# Fitting a nanobody to chemosensory protein 2

The site on chemosensory protein 2 from Tetrastichinae poses a mixed chemical problem. Its helices and loops set hydrophobic side chains among lysines and acids, so a binder must cover oily surface while accommodating nearby charges. Every structure and outcome here comes from computation, not from an assay.

Target: MKVILFVFLAFYAVAAEQLYSDQYDYVDVSKILSDDALREEYYNCYMGTSPCLTADAQYFKEILPEAALTKCVKCTDKQKDNFQKIATWFTKNQPEKWDAYTKKAVEIYNQSQKAPE

Starting nanobody: QVQLVESGGGLVQPGGSLRLSCAASGFSKNDWFQGWFRQDPGKEREFVAALFSDLGFRAYADSVKGRFTISRDNAKNTLYLQMNNPKPEDTAVYYCARPVIKQDGDEIKVKFYWGQGTQVTVSS

Here is the predicted structure of the unmutated complex.
Amino acid sequence: MKVILFVFLAFYAVAAEQLYSDQYDYVDVSKILSDDALREEYYNCYMGTSPCLTADAQYFKEILPEAALTKCVKCTDKQKDNFQKIATWFTKNQPEKWDAYTKKAVEIYNQSQKAPE
Amino acid sequence: QVQLVESGGGLVQPGGSLRLSCAASGFSKNDWFQGWFRQDPGKEREFVAALFSDLGFRAYADSVKGRFTISRDNAKNTLYLQMNNPKPEDTAVYYCARPVIKQDGDEIKVKFYWGQGTQVTVSS
Repeated sequence: MKVILFVFLAFYAVAAEQLYSDQYDYVDVSKILSDDALREEYYNCYMGTSPCLTADAQYFKEILPEAALTKCVKCTDKQKDNFQKIATWFTKNQPEKWDAYTKKAVEIYNQSQKAPE
Repeated sequence: QVQLVESGGGLVQPGGSLRLSCAASGFSKNDWFQGWFRQDPGKEREFVAALFSDLGFRAYADSVKGRFTISRDNAKNTLYLQMNNPKPEDTAVYYCARPVIKQDGDEIKVKFYWGQGTQVTVSS
């Protein structure tokens, strides 16, 4: 019994990556995707054709161009799962909207990188 | 070190065809995003086509949809753009690109890496 207690003393620090904020990870992406009107509202916010009506939508609008182009490399585990659901849903059900957002995401991201350091 | 090299550009007549190649070295064969872009002198680079590896999905700009096809050869780590029925407005320098992800201290930095480009000229 007491010999087992000394095995746990080996701790390994894993370098933490700088991730996007988890403050909106409670948002139910499956509910958004299943509701046609709500899904379109979020999509139009991300496309910049309509205002973002919620704080979570505004936050994700800012990070999504980078996330979409990098397979969500800076995402929390929850955000990676949500991104996979979104990508799978759009490429299967509305591929033309995925095409349009890809163009938008590239434009936004390239503009943010236009100046070499 | 990484490298992207475009080739296959040249002069093509309207209604003809041309295939561009982008050979990659130092990149993963299964990178998530691999794209083709083009640029006229004095203009911003514009998106043409992209491949999302894990999704098996190909995205196209509206102006080229139905005429251009993106594809890849994993064994050669080479990305292709098949340009069918090109139009004079398709005249541009064509670039391939992939995002490069680098750890810089506490931060992850993401930057597109670009090839040097290949000129495509569609006669008018």

Residues are numbered sequentially along each chain, without an antibody numbering scheme. Changes are always in the binder, and each design is compared with the parent sequence, the best so far.

## The loops across the helical face

What does W32P do in CDR1?

Result: A large predicted loss. The tryptophan lies against target L69, T70, K71 and F83 and hydrogen bonds to the A68 backbone. Proline lacks both its broad ring and its hydrogen bond donor, and no reliable pose emerges.

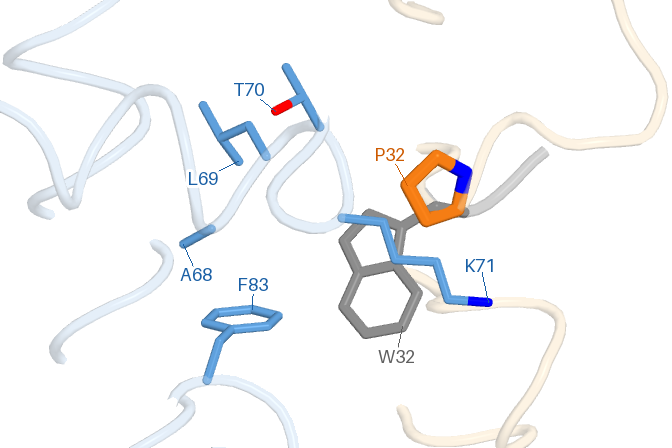
W32P overlaid on the parent's pose near target A68, L69 and K71, with old side chains gray, new ones orange and target residues blue. These views use one predicted model apiece and draw its polar contacts as dashes; the description keeps to bonds found in a majority of the models.

How does F112L fare in CDR3?

Result: It is predicted to be harmful, and its placement is uncertain. The phenylalanine rests on target L69 and Y109, a patch that may prefer a flat ring to leucine's branches.

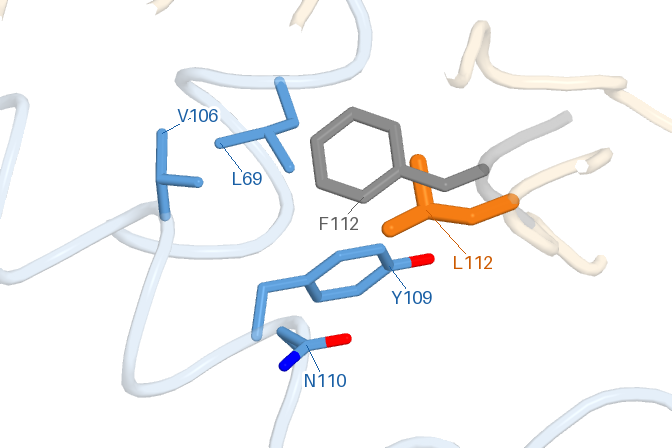
F112L near target L69 and Y109.

What follows from F33V/F57Y/A59T, in CDR1 and CDR2?

Result: The predicted loss is large. In the parent, F33 covers target L69 and V106, F57 spans T91, P95, W98 and D99, and A59 meets D99 and T102. Without a dependable pose, the shrunken side chain and the two enlarged ones are all suspects.

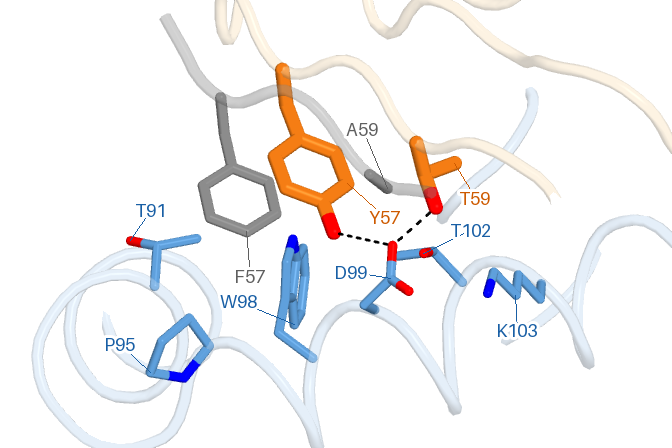
F57Y/A59T near target W98, D99 and T102.

And D54N/L55M/D106N, in CDR2 and CDR3?

Result: This is predicted to be very harmful, with no convincing pose. Binder D54 forms a salt bridge to target K71, which neutral asparagine cannot reproduce. Binder L55 touches target A87 and binder D106 grazes Q18, so those changes may also contribute.

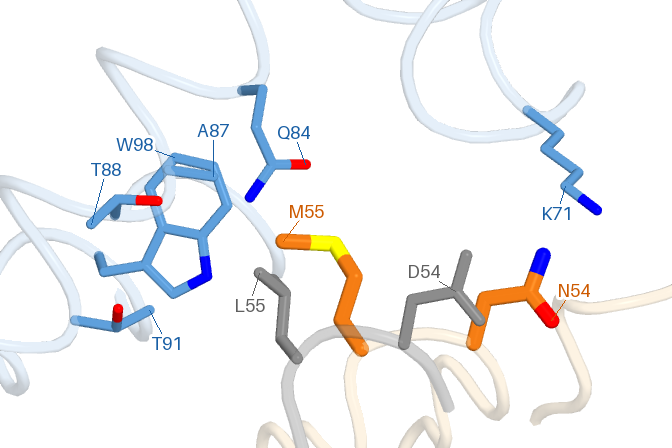
D54N/L55M near target K71 and A87.

## CDR3 and its surroundings

What happens with G105S/D106S?

Result: A predicted gain, making this the parent sequence. Binder S105 brushes target F11, where glycine had no lasting contact, and S106 grazes Q18 as aspartate did. Such faint contacts do not explain the gain.

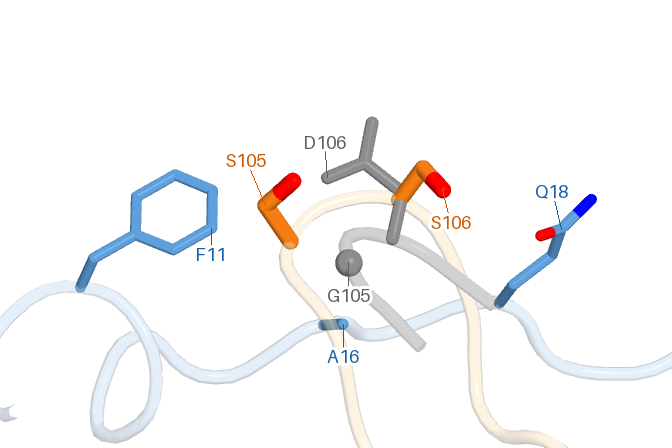
G105S/D106S near target F11, A16 and Q18.

How does the new parent take Q103I/V110W?

Result: The pair brings a large predicted loss and an unresolved pose. Binder Q103 has no regular partner, but V110 sits against target E66, T70 and Y109, with a backbone hydrogen bond to Y109. Tryptophan may be too bulky there, though it is not tested alone.

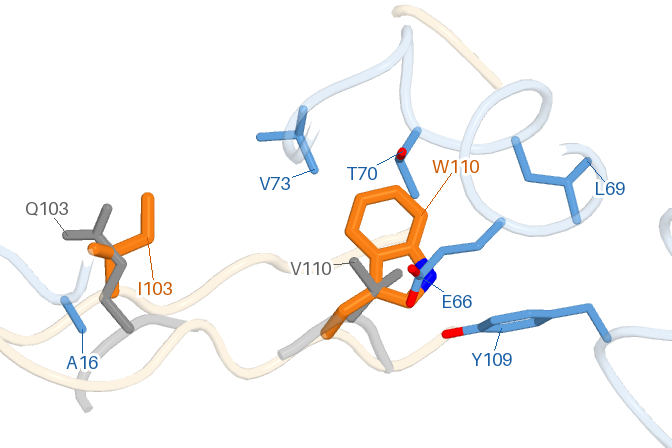
Q103I/V110W overlaid on the parent's pose near target E66, T70 and Y109.

What about D104P/S106R/V110T?

Result: These are predicted to be strongly harmful. Binder D104 and S106 offer little contact, while threonine puts a hydroxyl into V110's packing site. That polarity, a stiffer loop or the added positive charge could be responsible; no trustworthy pose separates them.

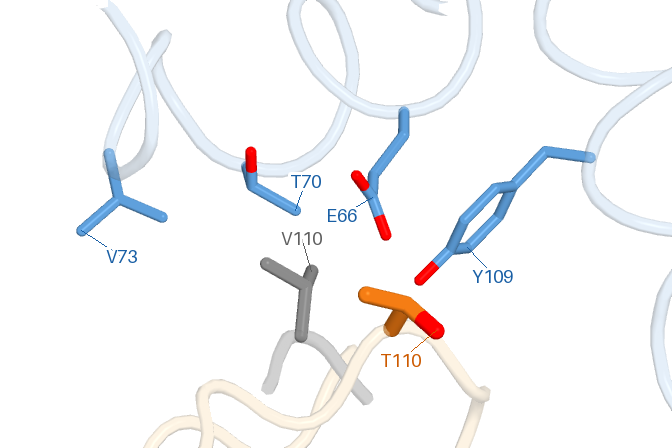
V110T near target E66, T70 and Y109.

## CDR2 and the neighboring loops

What does D54I do by itself?

Result: A large predicted loss follows. Isoleucine cannot keep aspartate's salt bridge to target K71, and the binder's position becomes uncertain.

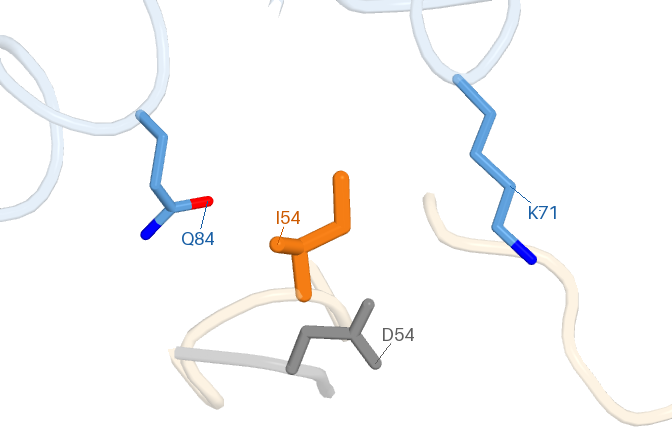
D54I near target K71 and Q84.

How does F33Y/L55S compare?

Result: It is predicted to be very harmful, leaving no clear pose. Both changes put hydroxyls at nonpolar contacts, binder F33 on target L69 and V106, and L55 on A87. Burying an unpaired hydroxyl is a plausible cost, but neither change is isolated.

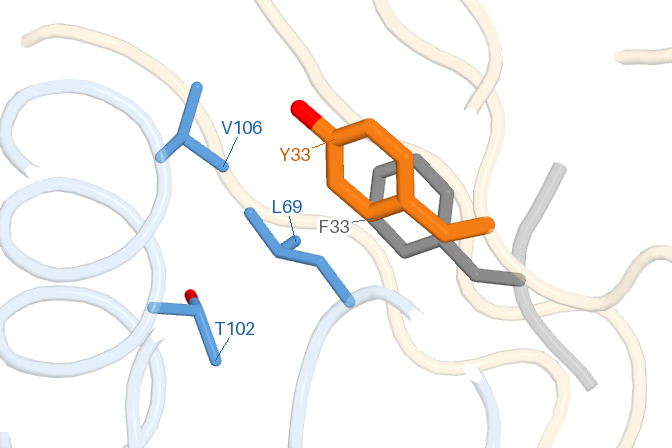
F33Y near target L69, T102 and V106.

What comes of L55A/F57H/V110I?

Result: The combination is predicted to be helpful and becomes the parent sequence. The pose shifts. Binder A55 lets go of target A87, while H57 leaves T91, P95 and W98, stays on D99 and hydrogen bonds to T102. Binder I110 keeps target E66 and T70, trading Y109 and its backbone hydrogen bond for V73 and K74.

In the framework, F37 and R45 gain contact with target N110, while E44 loses a salt bridge to K114. Binder W32 also leaves target F83. The credit belongs to all three changes together.

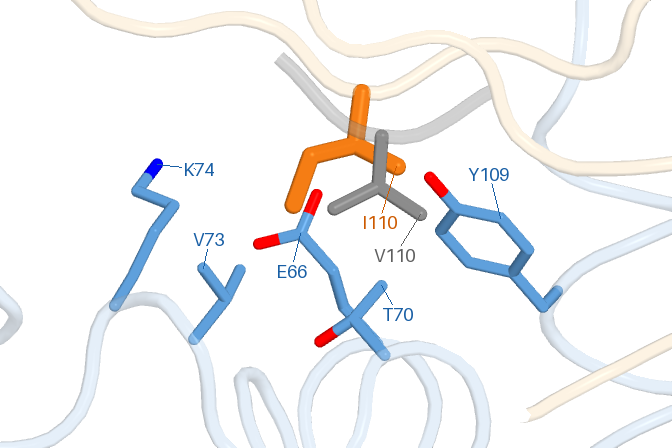
V110I near target E66, T70, V73 and K74.

What does D54I do in this parent?

Result: The predicted loss is large, with no reliable pose. Here binder D54 has no consistent target partner, so a broken salt bridge does not explain it.

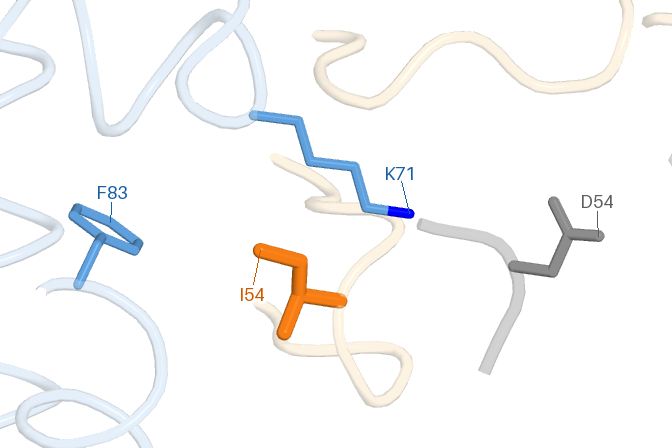
D54I overlaid on the parent's pose near target K71 and F83.

And the pairing W32P/D54I?

Result: Together they are predicted to be severely harmful, and the pose is unsettled. Binder D54 has no steady contact to lose, but proline removes the ring that covers target L69, T70 and K71 and bonds to the A68 backbone.

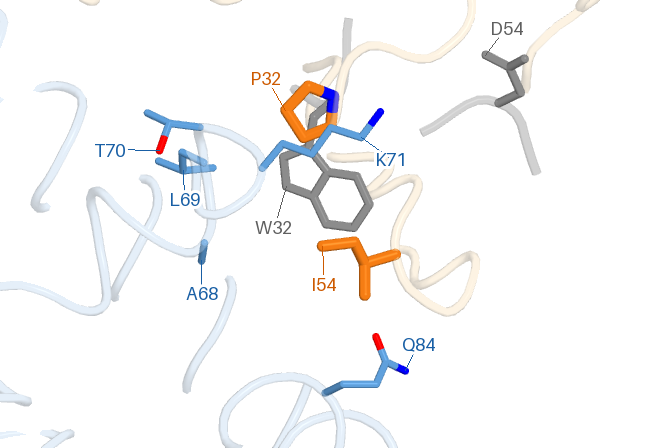
W32P/D54I near target A68, L69, T70 and K71.

## Along CDR3

How does E107D/I108M/F112L fare?

Result: It gives a large predicted loss without a credible pose. Binder E107 skims target Q18, I108 touches E17, and F112 lies on L69 and Y109. F112L was harmful alone in an earlier parent, so it probably contributes.

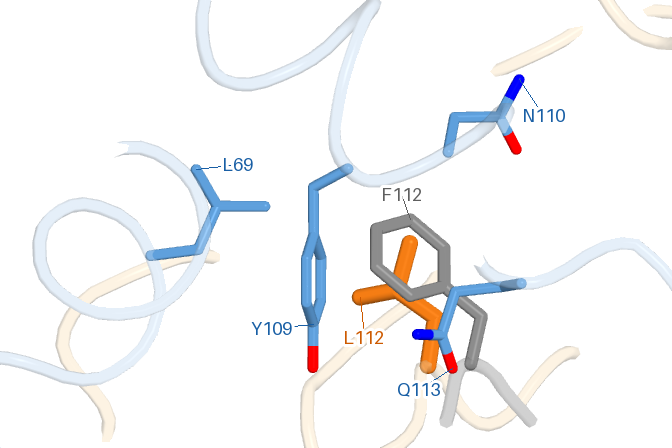
F112L near target L69, Y109 and Q113.

What is the effect of P99L?

Result: This single change is a predicted gain and is carried forward. Proline only grazes target L69, whereas leucine packs against both L69 and Y109, probably filling a hydrophobic gap. Its neighbors adjust: binder I101 gains target T70, I108 gains V73, and F112 leaves L69 and picks up Q113. Binder R45 gives up a hydrogen bond to target N110.

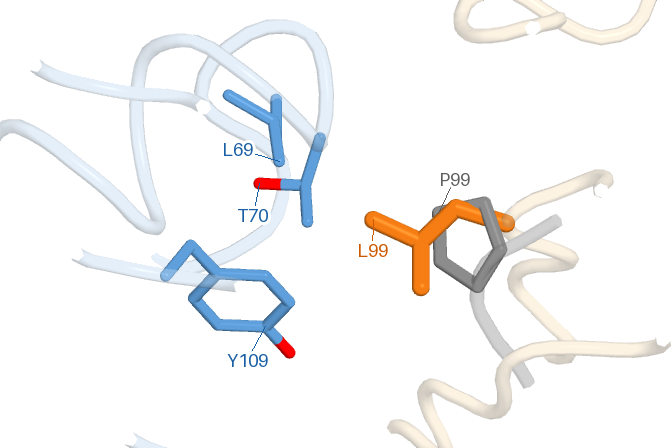
P99L near target L69, T70 and Y109.

Where does E107T lead?

Result: It is predicted to be harmless, with no real gain, so the parent stays. Threonine touches target A16, where glutamate had no stable partner, and binder W114 meets target P116. The salt bridge from binder D54 to target K71, present again in this parent, disappears.

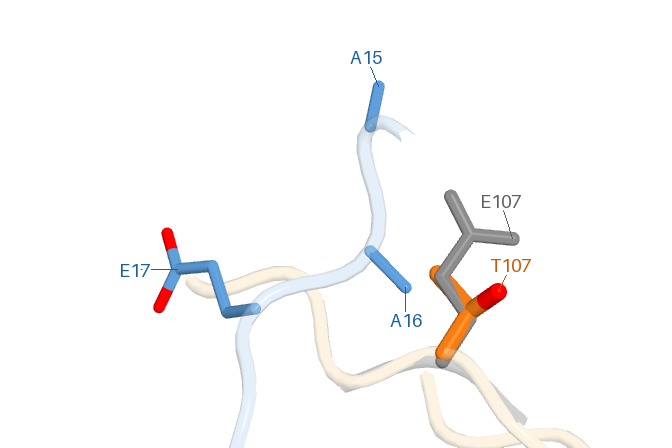
E107T near target A15, A16 and E17.

## Around binder position 54

What happens with D54I/G56D in CDR2?

Result: The pair is predicted to be harmful. Binder I54 replaces the salt bridge with packing on target K71 and F83, while position 56 still has no steady contact. Binder F33 gains a backbone hydrogen bond to target L69, but W32 loses both L69 and its bond to A68, perhaps a poor exchange.

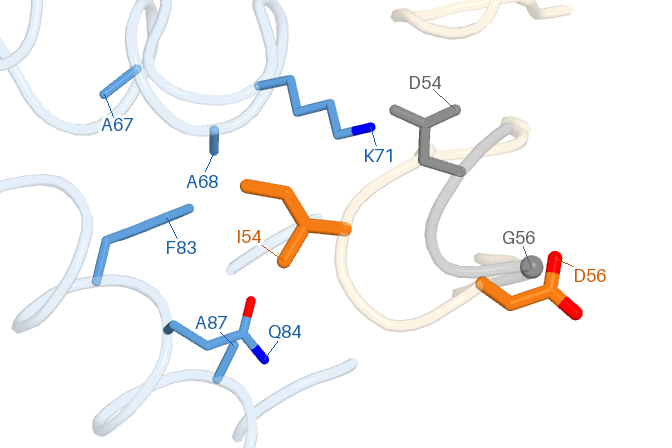
D54I/G56D near target A68, K71 and F83, with the parent overlaid on the new pose.

What does D54I alone do to the same parent?

Result: A large predicted loss. The salt bridge to target K71 goes and isoleucine finds no lasting partner, although binder H57 gains a hydrogen bond to target D99. By comparison, G56D appears to soften the loss, perhaps by restoring a nearby negative charge.

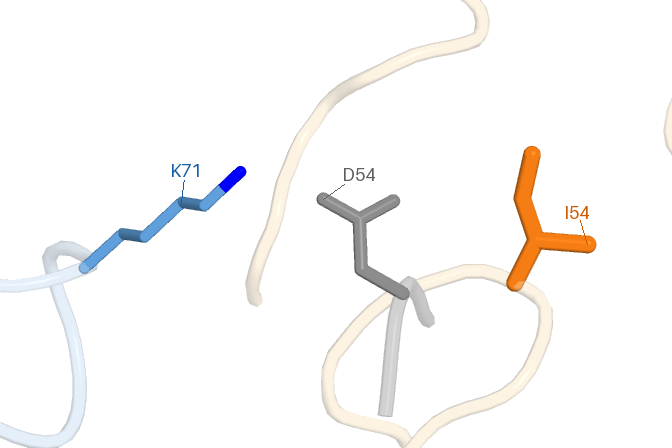
D54I near target K71.

How does D54F/I101V/E107T, in CDR2 and CDR3, turn out?

Result: It is a predicted loss. Binder F54 exchanges the salt bridge for packing on target A68, F83 and W98. Binder V101 keeps isoleucine's contacts with T70 and V73, and T107 touches A16. Again binder W32 loses target A68 and L69, suggesting that new hydrophobic contact at 54 may displace it.

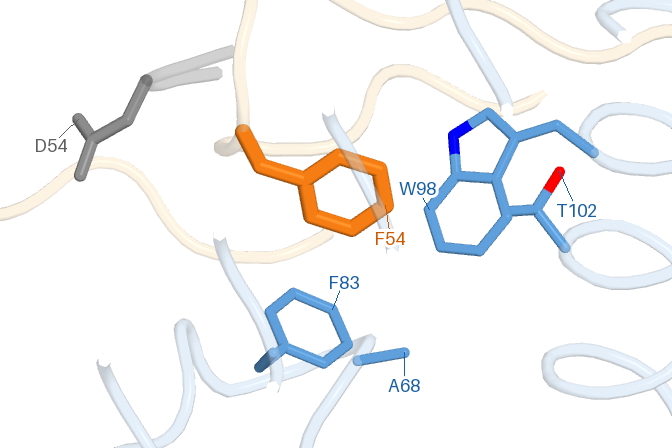
D54F near target A68, F83 and W98, with the parent overlaid on the new pose.

## The interface as a whole

The best design carries L55A/F57H/P99L/G105S/D106S/V110I. It is a large predicted gain over the start, though its modelled interface is only moderately certain.

Final nanobody: QVQLVESGGGLVQPGGSLRLSCAASGFSKNDWFQGWFRQDPGKEREFVAALFSDAGHRAYADSVKGRFTISRDNAKNTLYLQMNNPKPEDTAVYYCARLVIKQDSSEIKIKFYWGQGTQVTVSS

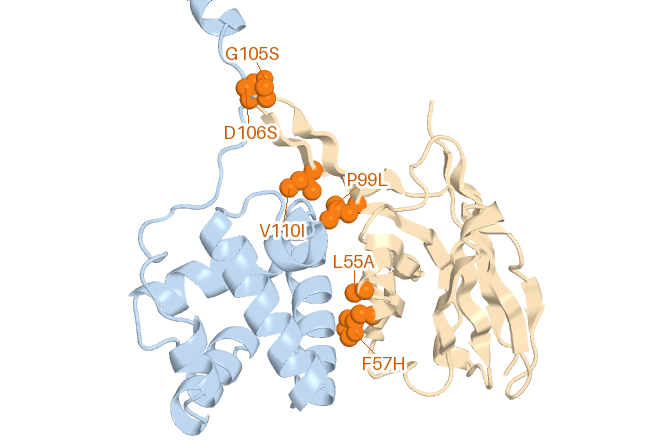
The final complex, with the target pale blue, the binder pale orange and changed side chains as orange spheres.

The predictions favor hydrophobic cover around target L69, T70, V106 and Y109. On the binder, that means aromatic rings at W32, F33 and F112 and leucine at 99, with W32 also hydrogen bonding to the target's A68 backbone. Binder I101, I108 and I110 extend aliphatic packing toward target V73 and K74, while framework F37 and F47 cover V106.

Around this core, the predictions favor polar partners: binder H57 for target T102, D62 for K103, and especially D54 near K71. Every design replacing that aspartate is a predicted loss, even where the parent lacks the salt bridge, so it may also support the loop's shape.

The predictions argue against proline at binder position 32, leucine at 112 and hydrophobic residues at 54. With less certainty, since they appear only in combinations, they also disfavor valine or tyrosine at 33 and tryptophan or threonine at 110.